Reshaping a nanobody against Arabidopsis DWA2

Our target was the WD repeat-containing protein DWA2 from Arabidopsis thaliana: MQGGSSGIGYGLKYQARCISDVKADRDHTSFLTGTLSLKEENEVHLLRLSSGGSELLCEGLFSHPNEIWDLASSPFDQRIFSTVFSTGDSYGAAIWQIPEPYGQSNSSTLECVASLDAHVGKINCVLWCPSGNSDKLISMDEQNLVFWSLDSSKKSAEVLSKESAGMRHSLSGGAWNPHDVNSVAATSESSIQFWDLRTMKKNNSIERAHVRNVDYNLKREHILVSADDESGIHLWDLRKTKFPVQELPGHTHWTWAVRCNPEYEELILSVGTDSAVNLWFASASSEHKTSESPVEASRQRVNPLLNSYTDYEDSVYGLAWSSREPWIFASLSYDGRVVIESVKPFLPRR

The binder began as this 115-residue nanobody: QLQLVESGGGLVQAGGSLRLSCTASGRTYAMGWFRQGPGKEREFVAWISGSGGSTYYADSVKGRFTISRDNAKNTLYLQMNSLKSEDTAVYYCAAEGWSYGMDVWGKGTRVTVSS

Backbone model:
Amino acid sequence: MQGGSSGIGYGLKYQARCISDVKADRDHTSFLTGTLSLKEENEVHLLRLSSGGSELLCEGLFSHPNEIWDLASSPFDQRIFSTVFSTGDSYGAAIWQIPEPYGQSNSSTLECVASLDAHVGKINCVLWCPSGNSDKLISMDEQNLVFWSLDSSKKSAEVLSKESAGMRHSLSGGAWNPHDVNSVAATSESSIQFWDLRTMKKNNSIERAHVRNVDYNLKREHILVSADDESGIHLWDLRKTKFPVQELPGHTHWTWAVRCNPEYEELILSVGTDSAVNLWFASASSEHKTSESPVEASRQRVNPLLNSYTDYEDSVYGLAWSSREPWIFASLSYDGRVVIESVKPFLPRR
Amino acid sequence: QLQLVESGGGLVQAGGSLRLSCTASGRTYAMGWFRQGPGKEREFVAWISGSGGSTYYADSVKGRFTISRDNAKNTLYLQMNSLKSEDTAVYYCAAEGWSYGMDVWGKGTRVTVSS
């Protein structure tokens, strides 16, 4: 674009890999993002979309001692978030609190609420329990899944259980089932694993190489979307996982992340190392079938690509819908560009 | 496991040019070049995104060095022009592996710039 962009931009001065919707902020559409500087002290930025929707304002700027590889805002408290970070030749994870007053151009020091010190390997993600007054977290390294109870008042996190995924599985991330708080999907080099948190055992899996990201549909309790390095994006009905119910092409290089829209059940965003964000229309309910063949499942799709956003100069790694304004999403490219877009032109008629 | 193999190092006169290559044994995301000079800590030289669409350089090499990649060949390049004696170092290729982070490193290739 020759300097005219439909999106609203915000620039981090350093490389970045992660962005999170601040779901607990009921007053504003807000995002948290953090830097991955190889040489400089790192930063966490609290960003707020202006009331007119014309600009993205920095409402908080906080130092972080380490390179931030993953960040997730608490769904219950707008001041609480997790980071996964590098500590030189190893990785760590911690829970942080934004000091009062929240959202008023705060630049005070973050308070560390807890360190998640039960891992011996690289920590890939921290997942927050998505519902209720939950103080529960999952953290994953390449081989282990750790279930935590957080007590913010005591500034501590207690390990409730820890279990190995097995030697041939290199876990890379996951998602907590919003329809069953006892179920977590974990992604690995060889499969998507479904864990029962009451037993800490795998109770099902989908065999699929190099699954990078998964997300649950918030309106369709049995639908999971996955992105893998080999064959793009797949929709799964978890009641019958032998074949996917729909396939989407993904990206011309790796599909890095995929996110279901929190309100519009047919909308899926994906981002990739081809410097693109793709908006998909996926009729998961019309694709649910007693299918005996993947070919039959894929034949009945319309062109599912609604739009492709390509005005990026780097791989796009970060992606978050706004829960407060579900037609808004934020994307983050590795060069530190945050872009806000509206998908209103593509919303299905209701 | 992902492995990185550098090549192209050697002796070159000041003002000369040299091209380094790094071949990866599998898929890679972002990649970079780093170097360690005599008596110095390892320092960042250049970075390239997984797609090759974005690059970033240390100030000391900007305008003289060019990073590029050929994803069909799983190969990363560093074209080094207008070399200075200060560029003498062991040059390391690094990649973001299957998990994130610059956590896969080559063994390095030595570049010596003589005056």
């Amino acid at each position: 674009m020759q300097g005219g962009s439909s999106g609203i931009g915000y620039g981090l001065k350093y490389q970045a890999r992660c962005i999170s919707d601040v779901k607990a902020d009921r007053d504003h559409t807000s995002f948290l993002t953090g830097t991955l500087s190889l040489k400089e002290e790192n930063e966490v930025h609290l960003l707020r979309l202006s009331s007119g929707g014309s600009e993205l304002l920095c409402e908080g700027l906080f130092s972080h001692p380490n390179e931030i590889w993953d960040l997730a805002s608490s769904p219950f408290d707008q001041r609480i978030f997790s980071t996964v970070f590098s500590t030189g030749d190893s990785y760590g994870a911690a829970i942080w609190q934004i000091p009062e007053p929240y959202g008023q151009s705060n630049s005070s020091t973050l308070e560390c609420v807890a360190s998640l010190d039960a891992h011996v390997g690289k920590i890939n993600c921290v997942l927050w329990c998505p519902s209720g007054n939950s103080d529960k977290l999952i953290s994953m390294d390449e081989q282990n899944l750790v279930f935590w109870s957080l007590d913010s008042s005591k500034k501590s996190a207690e390990v409730l259980s820890k279990e190995s995924a097995g030697m041939r599985h290199s876990l890379s991330g996951g998602a907590w089932n919003p329809h069953d708080v006892n179920s977590v999907a974990a992604t690995s080099e060889s499969s998507i694993q479904f864990w029962d948190l009451r037993t800490m055992k795998k109770n099902n899996s989908i065999e699929r190489a190099h699954v990078r990201n998964v997300d649950y549909n918030l309106k369709r309790e049995h639908i999971l979307v996955s992105a893998d390095d080999e064959s793009g994006i797949h929709l799964w009905d978890l009641r019958k996982t032998k074949f996917p119910v729909q396939e989407l092409p993904g990206h011309t290089h790796w599909t890095w992340a995929v996110r279901c829209n929190p309100e519009y059940e047919e909308l899926i965003l994906s981002v990739g190392t081809d410097s693109a964000v793709n908006l998909w229309f996926a009729s998961a309910s019309s694709e649910h079938k007693t299918s005996e063949s993947p070919v039959e499942a894929s034949r009945q799709r319309v062109n599912p690509l609604l739009n492709s956003y390509t005005d990026y100069e780097d791989s796009v790694y970060g992606l978050a819908w706004s829960s407060r304004e579900p037609w808004i999403f934020a994307s983050l490219s590795y060069d530190g560009r945050v872009v806000i877009e509206s998908v209103k032109p593509f919303l299905p008629r209701r | 496991q992902l492995q990185l193999v550098e090549s192209g190092g050697g002796l070159v006169q000041a003002g000369g040019s040299l091209r380094l290559s790094c071949t990866a044994s599998g898929r890679t995301y972002a990649m970079g070049w780093f170097r360690q000079g005599p008596g110095k800590e390892r320092e960042f030289v250049a970075w390239i995104s997984g797609s090759g669409g974005s690059t970033y350089y240390a100030d000391s090499v900007k305008g003289r060095f060019t990073i590029s990649r050929d994803n069909a060949k799983n190969t990363l390049y560093l074209q080094m022009n207008s070399l200075k004696s200060e560029d003498t170092a062991v040059y390391y290729c690094a990649a973001e592996g299957w998990s994130y982070g610059m956590d896969v490193w080559g063994k390095g290739t030595r570049v010596t710039v003589s005056s």

The site spanned strands and loops of DWA2, with aromatic residues such as W69, W254 and Y334, basic ones such as R17, K122 and R212, and acidic ones such as D229, E313 and D314. Numbering ran sequentially along each chain, without an antibody scheme. Nothing was measured at the bench: every structure and outcome was computed. Each variant was built on, and compared with, the best design so far, the parent sequence.

We began with S49H and G50Q, two bulkier side chains in the binder's CDR2 loop. The starting design had no reliable placement on DWA2, so their original contacts were unknown. The predicted outcome for target engagement was no change. The variant was just as poorly placed, and the parent sequence stayed.

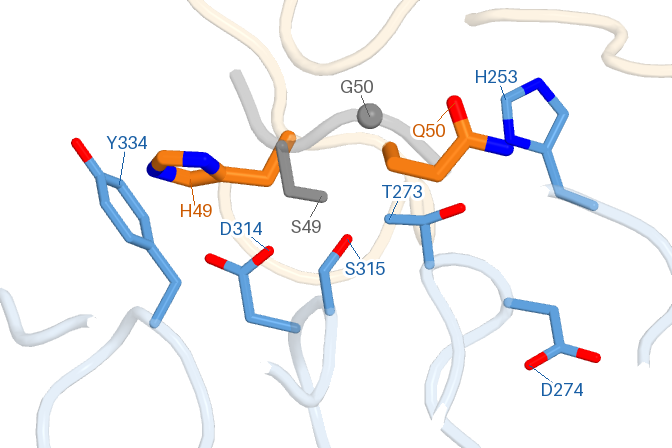
Binder mutations S49H and G50Q with target H253, D314 and S315, old side chains in gray, new ones in orange and target residues in blue. Dashes in these pictures mark polar contacts in a single prediction; the text counts only contacts that most of the models share.

Next came M102L and V104S, near the end of CDR3, again with no known contacts. With these installed, the nanobody was predicted to be a superior binder, and both were kept. Its position remained uncertain, so no contact explained the gain.

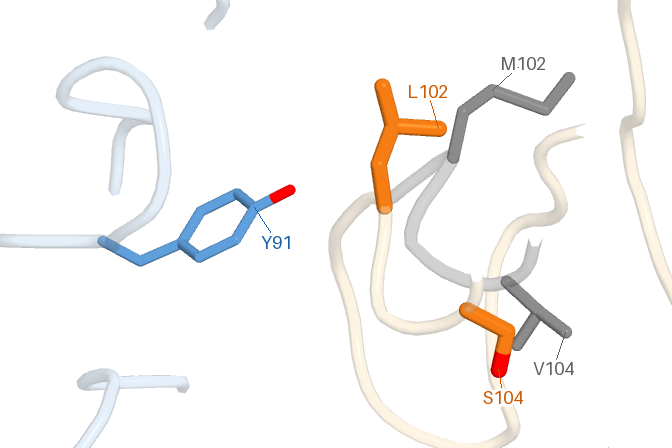
Binder mutations M102L and V104S with target Y91.

The third variant combined T28I and A30D in CDR1 with W47S just before CDR2, none with an established partner. Its modelled hold on the target was weaker. There was still no trustworthy complex to interpret, and all three were dropped.

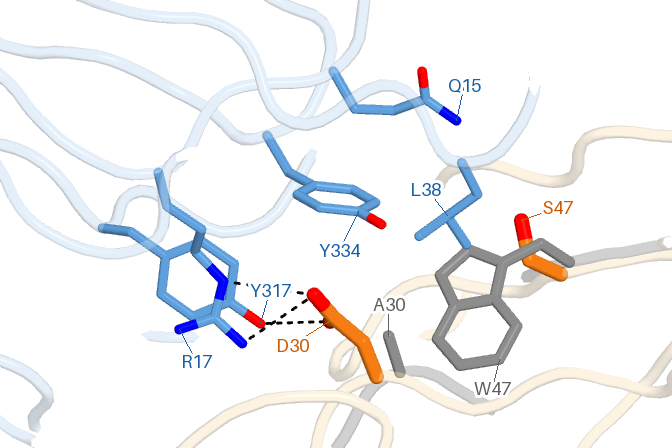
Binder mutations A30D and W47S with target R17, Y317 and Y334.

W47S was then paired with S99R, which put a positive charge in CDR3. Neither old residue had assignable contacts. Had the pair been adopted, the target would probably have been held more weakly, by prediction. The variant found no clear placement either and was set aside.

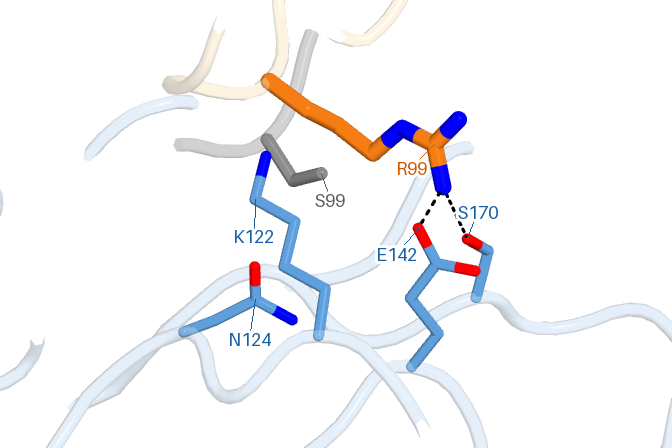
Binder mutation S99R with target K122, N124, E142 and S170.

Another variant joined W47S to A30E, on the same unplaced parent sequence. After these mutations, the binder was predicted to hold on more tightly, and both were carried forward. A credible complex now appeared, with binder E30 forming a salt bridge to target R17 and resting against target Y334. Binder S47 made no lasting contact. Glutamate may have reached where the shorter aspartate could not, but the aspartate variant also carried T28I, and removing the tryptophan may have contributed here.

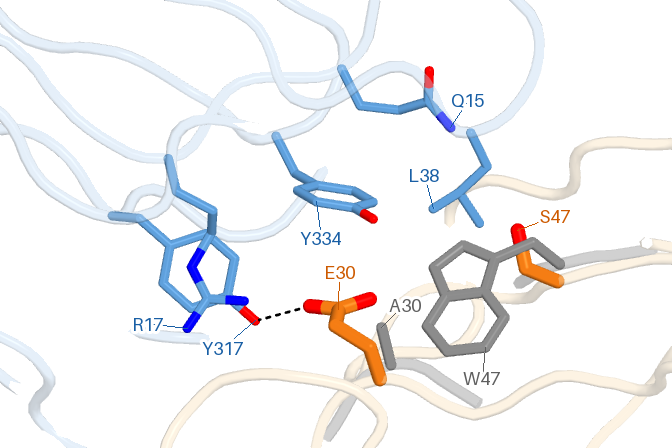
Binder mutations A30E and W47S with target R17, Y317 and Y334.

E30D then shortened the side chain that met target R17 and Y334, while G50S replaced a glycine that grazed target Y317. The computed outcome for engagement was a loss, and neither was kept. The binder sat differently: its D30 made a salt bridge to target R212 and a hydrogen bond to target H210, and its S50 had no stable partner. The new bonds apparently did not make up for the arrangement that was lost.

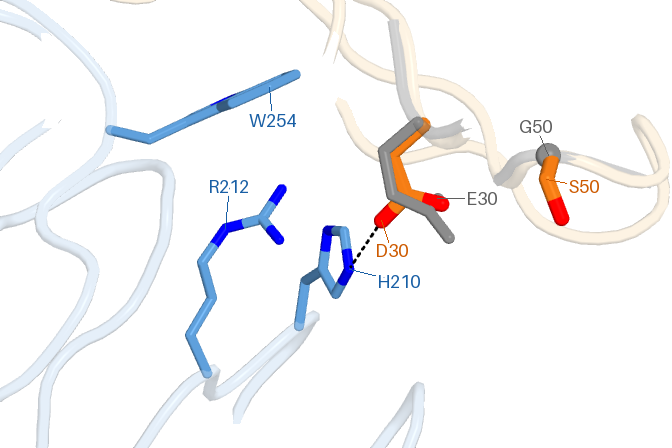
Binder mutations E30D and G50S with target H210, R212 and W254, the old binder overlaid on the new pose.

Next, G50P replaced that same glycine, and E96Y in CDR3 replaced a glutamate that formed a salt bridge with target R17. With both installed, the nanobody was predicted to be a far inferior binder, and the pair was discarded. It no longer had a dependable placement. Losing the charge pair was a plausible cause, though this variant alone could not separate it from the proline.

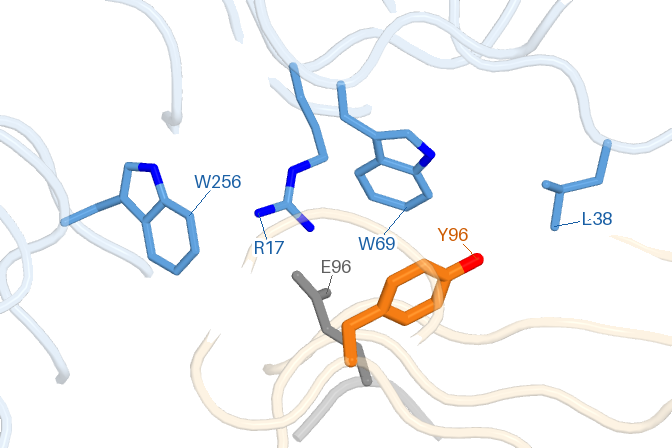
Binder mutation E96Y with target R17, L38, W69 and W256.

G50P came up again with S54N in CDR2 and S104Y. Binder G50 only brushed target Y317, S54 lay against target D314 and hydrogen-bonded to it, and S104 had no regular partner. In this variant the modelled hold was stronger, and it became the parent sequence.

Binder P50 now nestled against target W254 and T273. Binder N54 stayed against target D314 and hydrogen-bonded to target S275 and the E313 backbone, while binder Y104 made no persistent contact. Elsewhere, binder E30 lost its bridge to target R17 and came near the like-charged D314, and binder F44 and Y56 left target L38 and Q15, respectively. Proline may have stiffened the loop while adding nonpolar surface, and asparagine offered longer polar reach, but no single mutation could be credited.

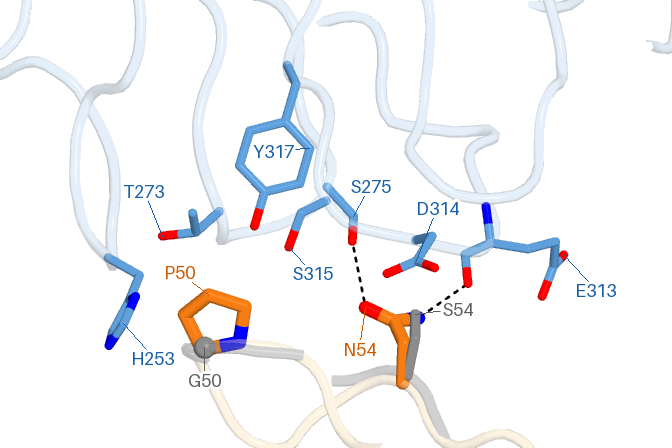
Binder mutations G50P and S54N with target T273, S275, E313 and D314, the old binder overlaid on the new pose.

Then came S47A, at a position without a stable contact, and N54S, removing the amide beside target S275, E313 and D314. Had they been adopted, the target was expected to be held about equally tightly, so the parent sequence stood. Binder S54 kept the contacts with E313 and D314 but lost S275, and binder R27 left target H210. Meanwhile, binder W98, S99 and Y100 gained contacts with target S170, E142 and Y91, respectively. Either the bond to S275 mattered little, or these gains offset it.

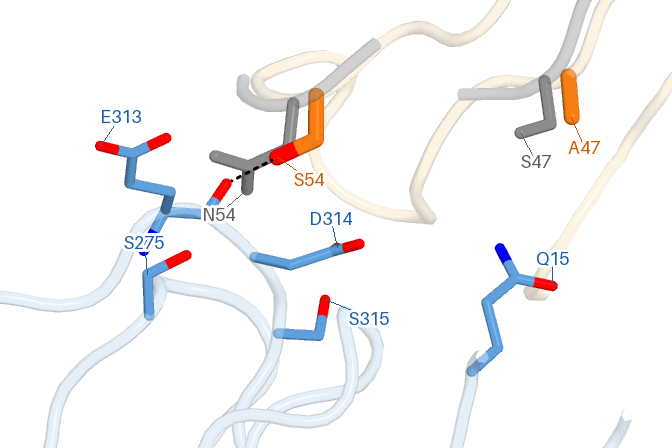
Binder mutations S47A and N54S with target Q15, S275, E313 and D314.

The same N54S was next combined with A95R, at the base of CDR3, and Y104S, two positions that did not consistently touch DWA2. Afterward, the binder was predicted to hold on far more loosely than the parent sequence, which was retained. Binder S54 hydrogen-bonded to target D314 and the E313 backbone, R95 and S104 found no firm partners, and binder R27 and Y56 even gained contacts. The contacts did not explain so large a drop. Since N54S had been tolerated before, the bulky arginine or the missing tyrosine may have disturbed the shape of CDR3.

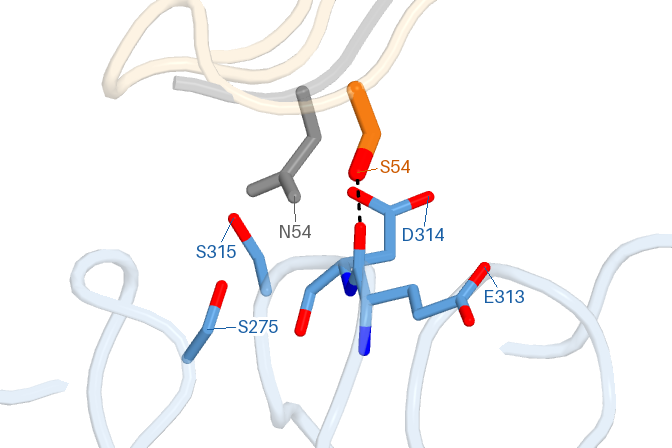
Binder mutation N54S with target S275, E313, D314 and S315.

Y56K, just after CDR2, was tried alone. The tyrosine had leaned on target D314 and hydrogen-bonded to it. The predicted outcome for engagement was an improvement, and the mutation joined the parent sequence. Binder K56 formed a salt bridge with D314, suggesting that this acidic target loop suited a positive charge better than a neutral hydroxyl.

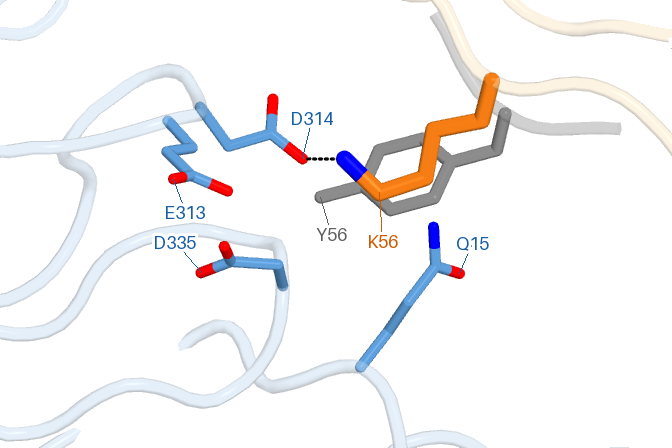
Binder mutation Y56K with target Q15, E313, D314 and D335.

The following variant carried G32A, N54S and K56Y. Binder G32, in the framework after CDR1, had no lasting target contact, N54 met target S275, E313 and D314, and K56 bridged to D314. The computed hold was far weaker, and none was kept. The salt bridge gave way to a hydrogen bond, the bond to S275 vanished, and binder Y100 lost contacts with target V84, K122 and I123. Perhaps the extra methyl group at position 32 nudged CDR3, although it was never tested alone.

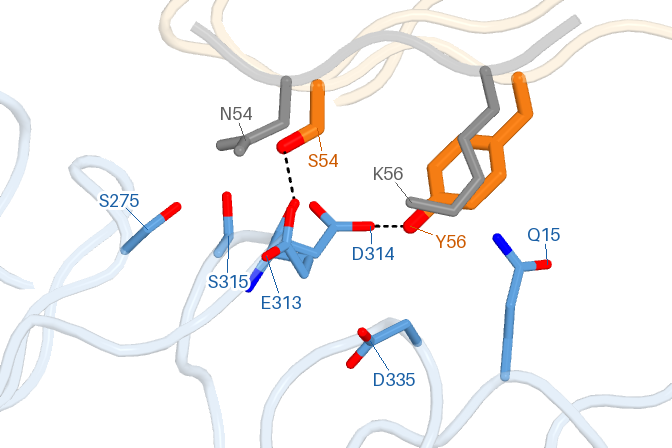
Binder mutations N54S and K56Y with target S275, E313, D314 and D335.

N54T and K56Y then changed the same two partners of the acidic loop, along with Y104S, where the tyrosine had no steady partner. Had these been adopted, the target was expected to be held more weakly, so they were left behind. Binder T54 kept the bond to the target E313 backbone but missed S275, Y56 only hydrogen-bonded to target D314, and S104 stayed unengaged. Binder R27 gained packing against target D229. The missing salt bridge likely contributed to the decline.

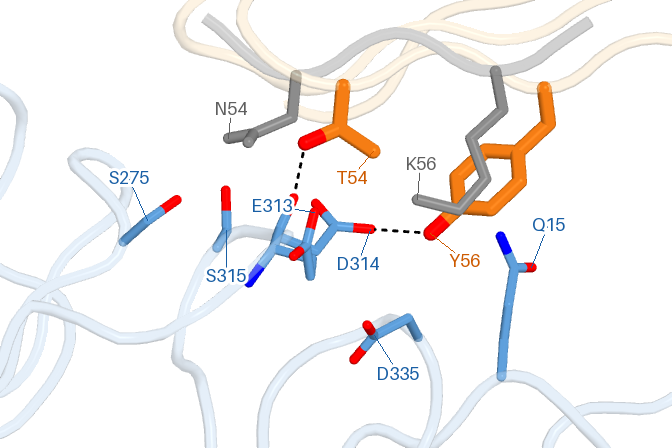
Binder mutations N54T and K56Y with target S275, E313, D314 and S315.

K56Y was also paired with S49N. The lysine bridged to target D314, while the serine just skimmed target D314 and S315. After these mutations, the binder was modelled to hold on more loosely than the parent sequence, which stayed in place. Binder N49 gained a hydrogen bond to S315, and Y56 again lay against D314 and hydrogen-bonded to it. The added bond apparently could not replace the charge pair.

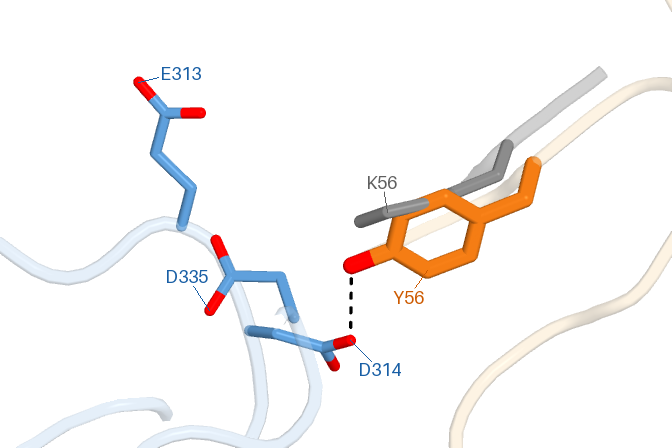
Binder mutation K56Y with target E313, D314 and D335.

The best design overall was therefore the one completed by Y56K. It carried A30E, W47S, G50P, S54N, Y56K, M102L and V104Y, and was predicted, with a confident interface, to bind far better than the starting nanobody.

Its sequence was: QLQLVESGGGLVQAGGSLRLSCTASGRTYEMGWFRQGPGKEREFVASISPSGGNTKYADSVKGRFTISRDNAKNTLYLQMNSLKSEDTAVYYCAAEGWSYGLDYWGKGTRVTVSS

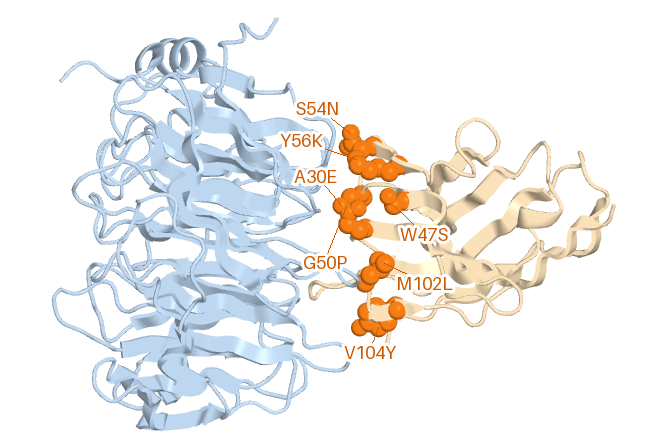
The whole final complex, with DWA2 in pale blue, the binder in pale orange and side chains that differ from the start as orange spheres.

So what did this target want? The predictions favored complementary charges, most clearly a lysine at binder position 56 facing target D314. Binder R27 also paired with target D229 and E230, binder E96 with target R17, and binder D103 with target K122. Aromatic side chains supplied much of the packing: binder Y29 against target W254 and W256, binder W98 among target S172, E189, H210 and R212, and binder Y100 against target W69, V84, K122 and I123. Those aromatics, like R27 and D103, were never mutated, so their importance was inferred from the modelled contacts.

Within combined mutations, the predictions favored glutamate over aspartate at binder position 30, beside target Y317 and Y334, and proline at 50, against target W254 and T273. They also favored a small hydrogen-bonding residue at 54, where asparagine was kept and serine could be tolerated. They argued against giving up the salt bridges at 56 or 96 and, less directly, against adding bulk at 32 or 95 or swapping Y104 for serine, even though those three positions made no consistent contact with DWA2.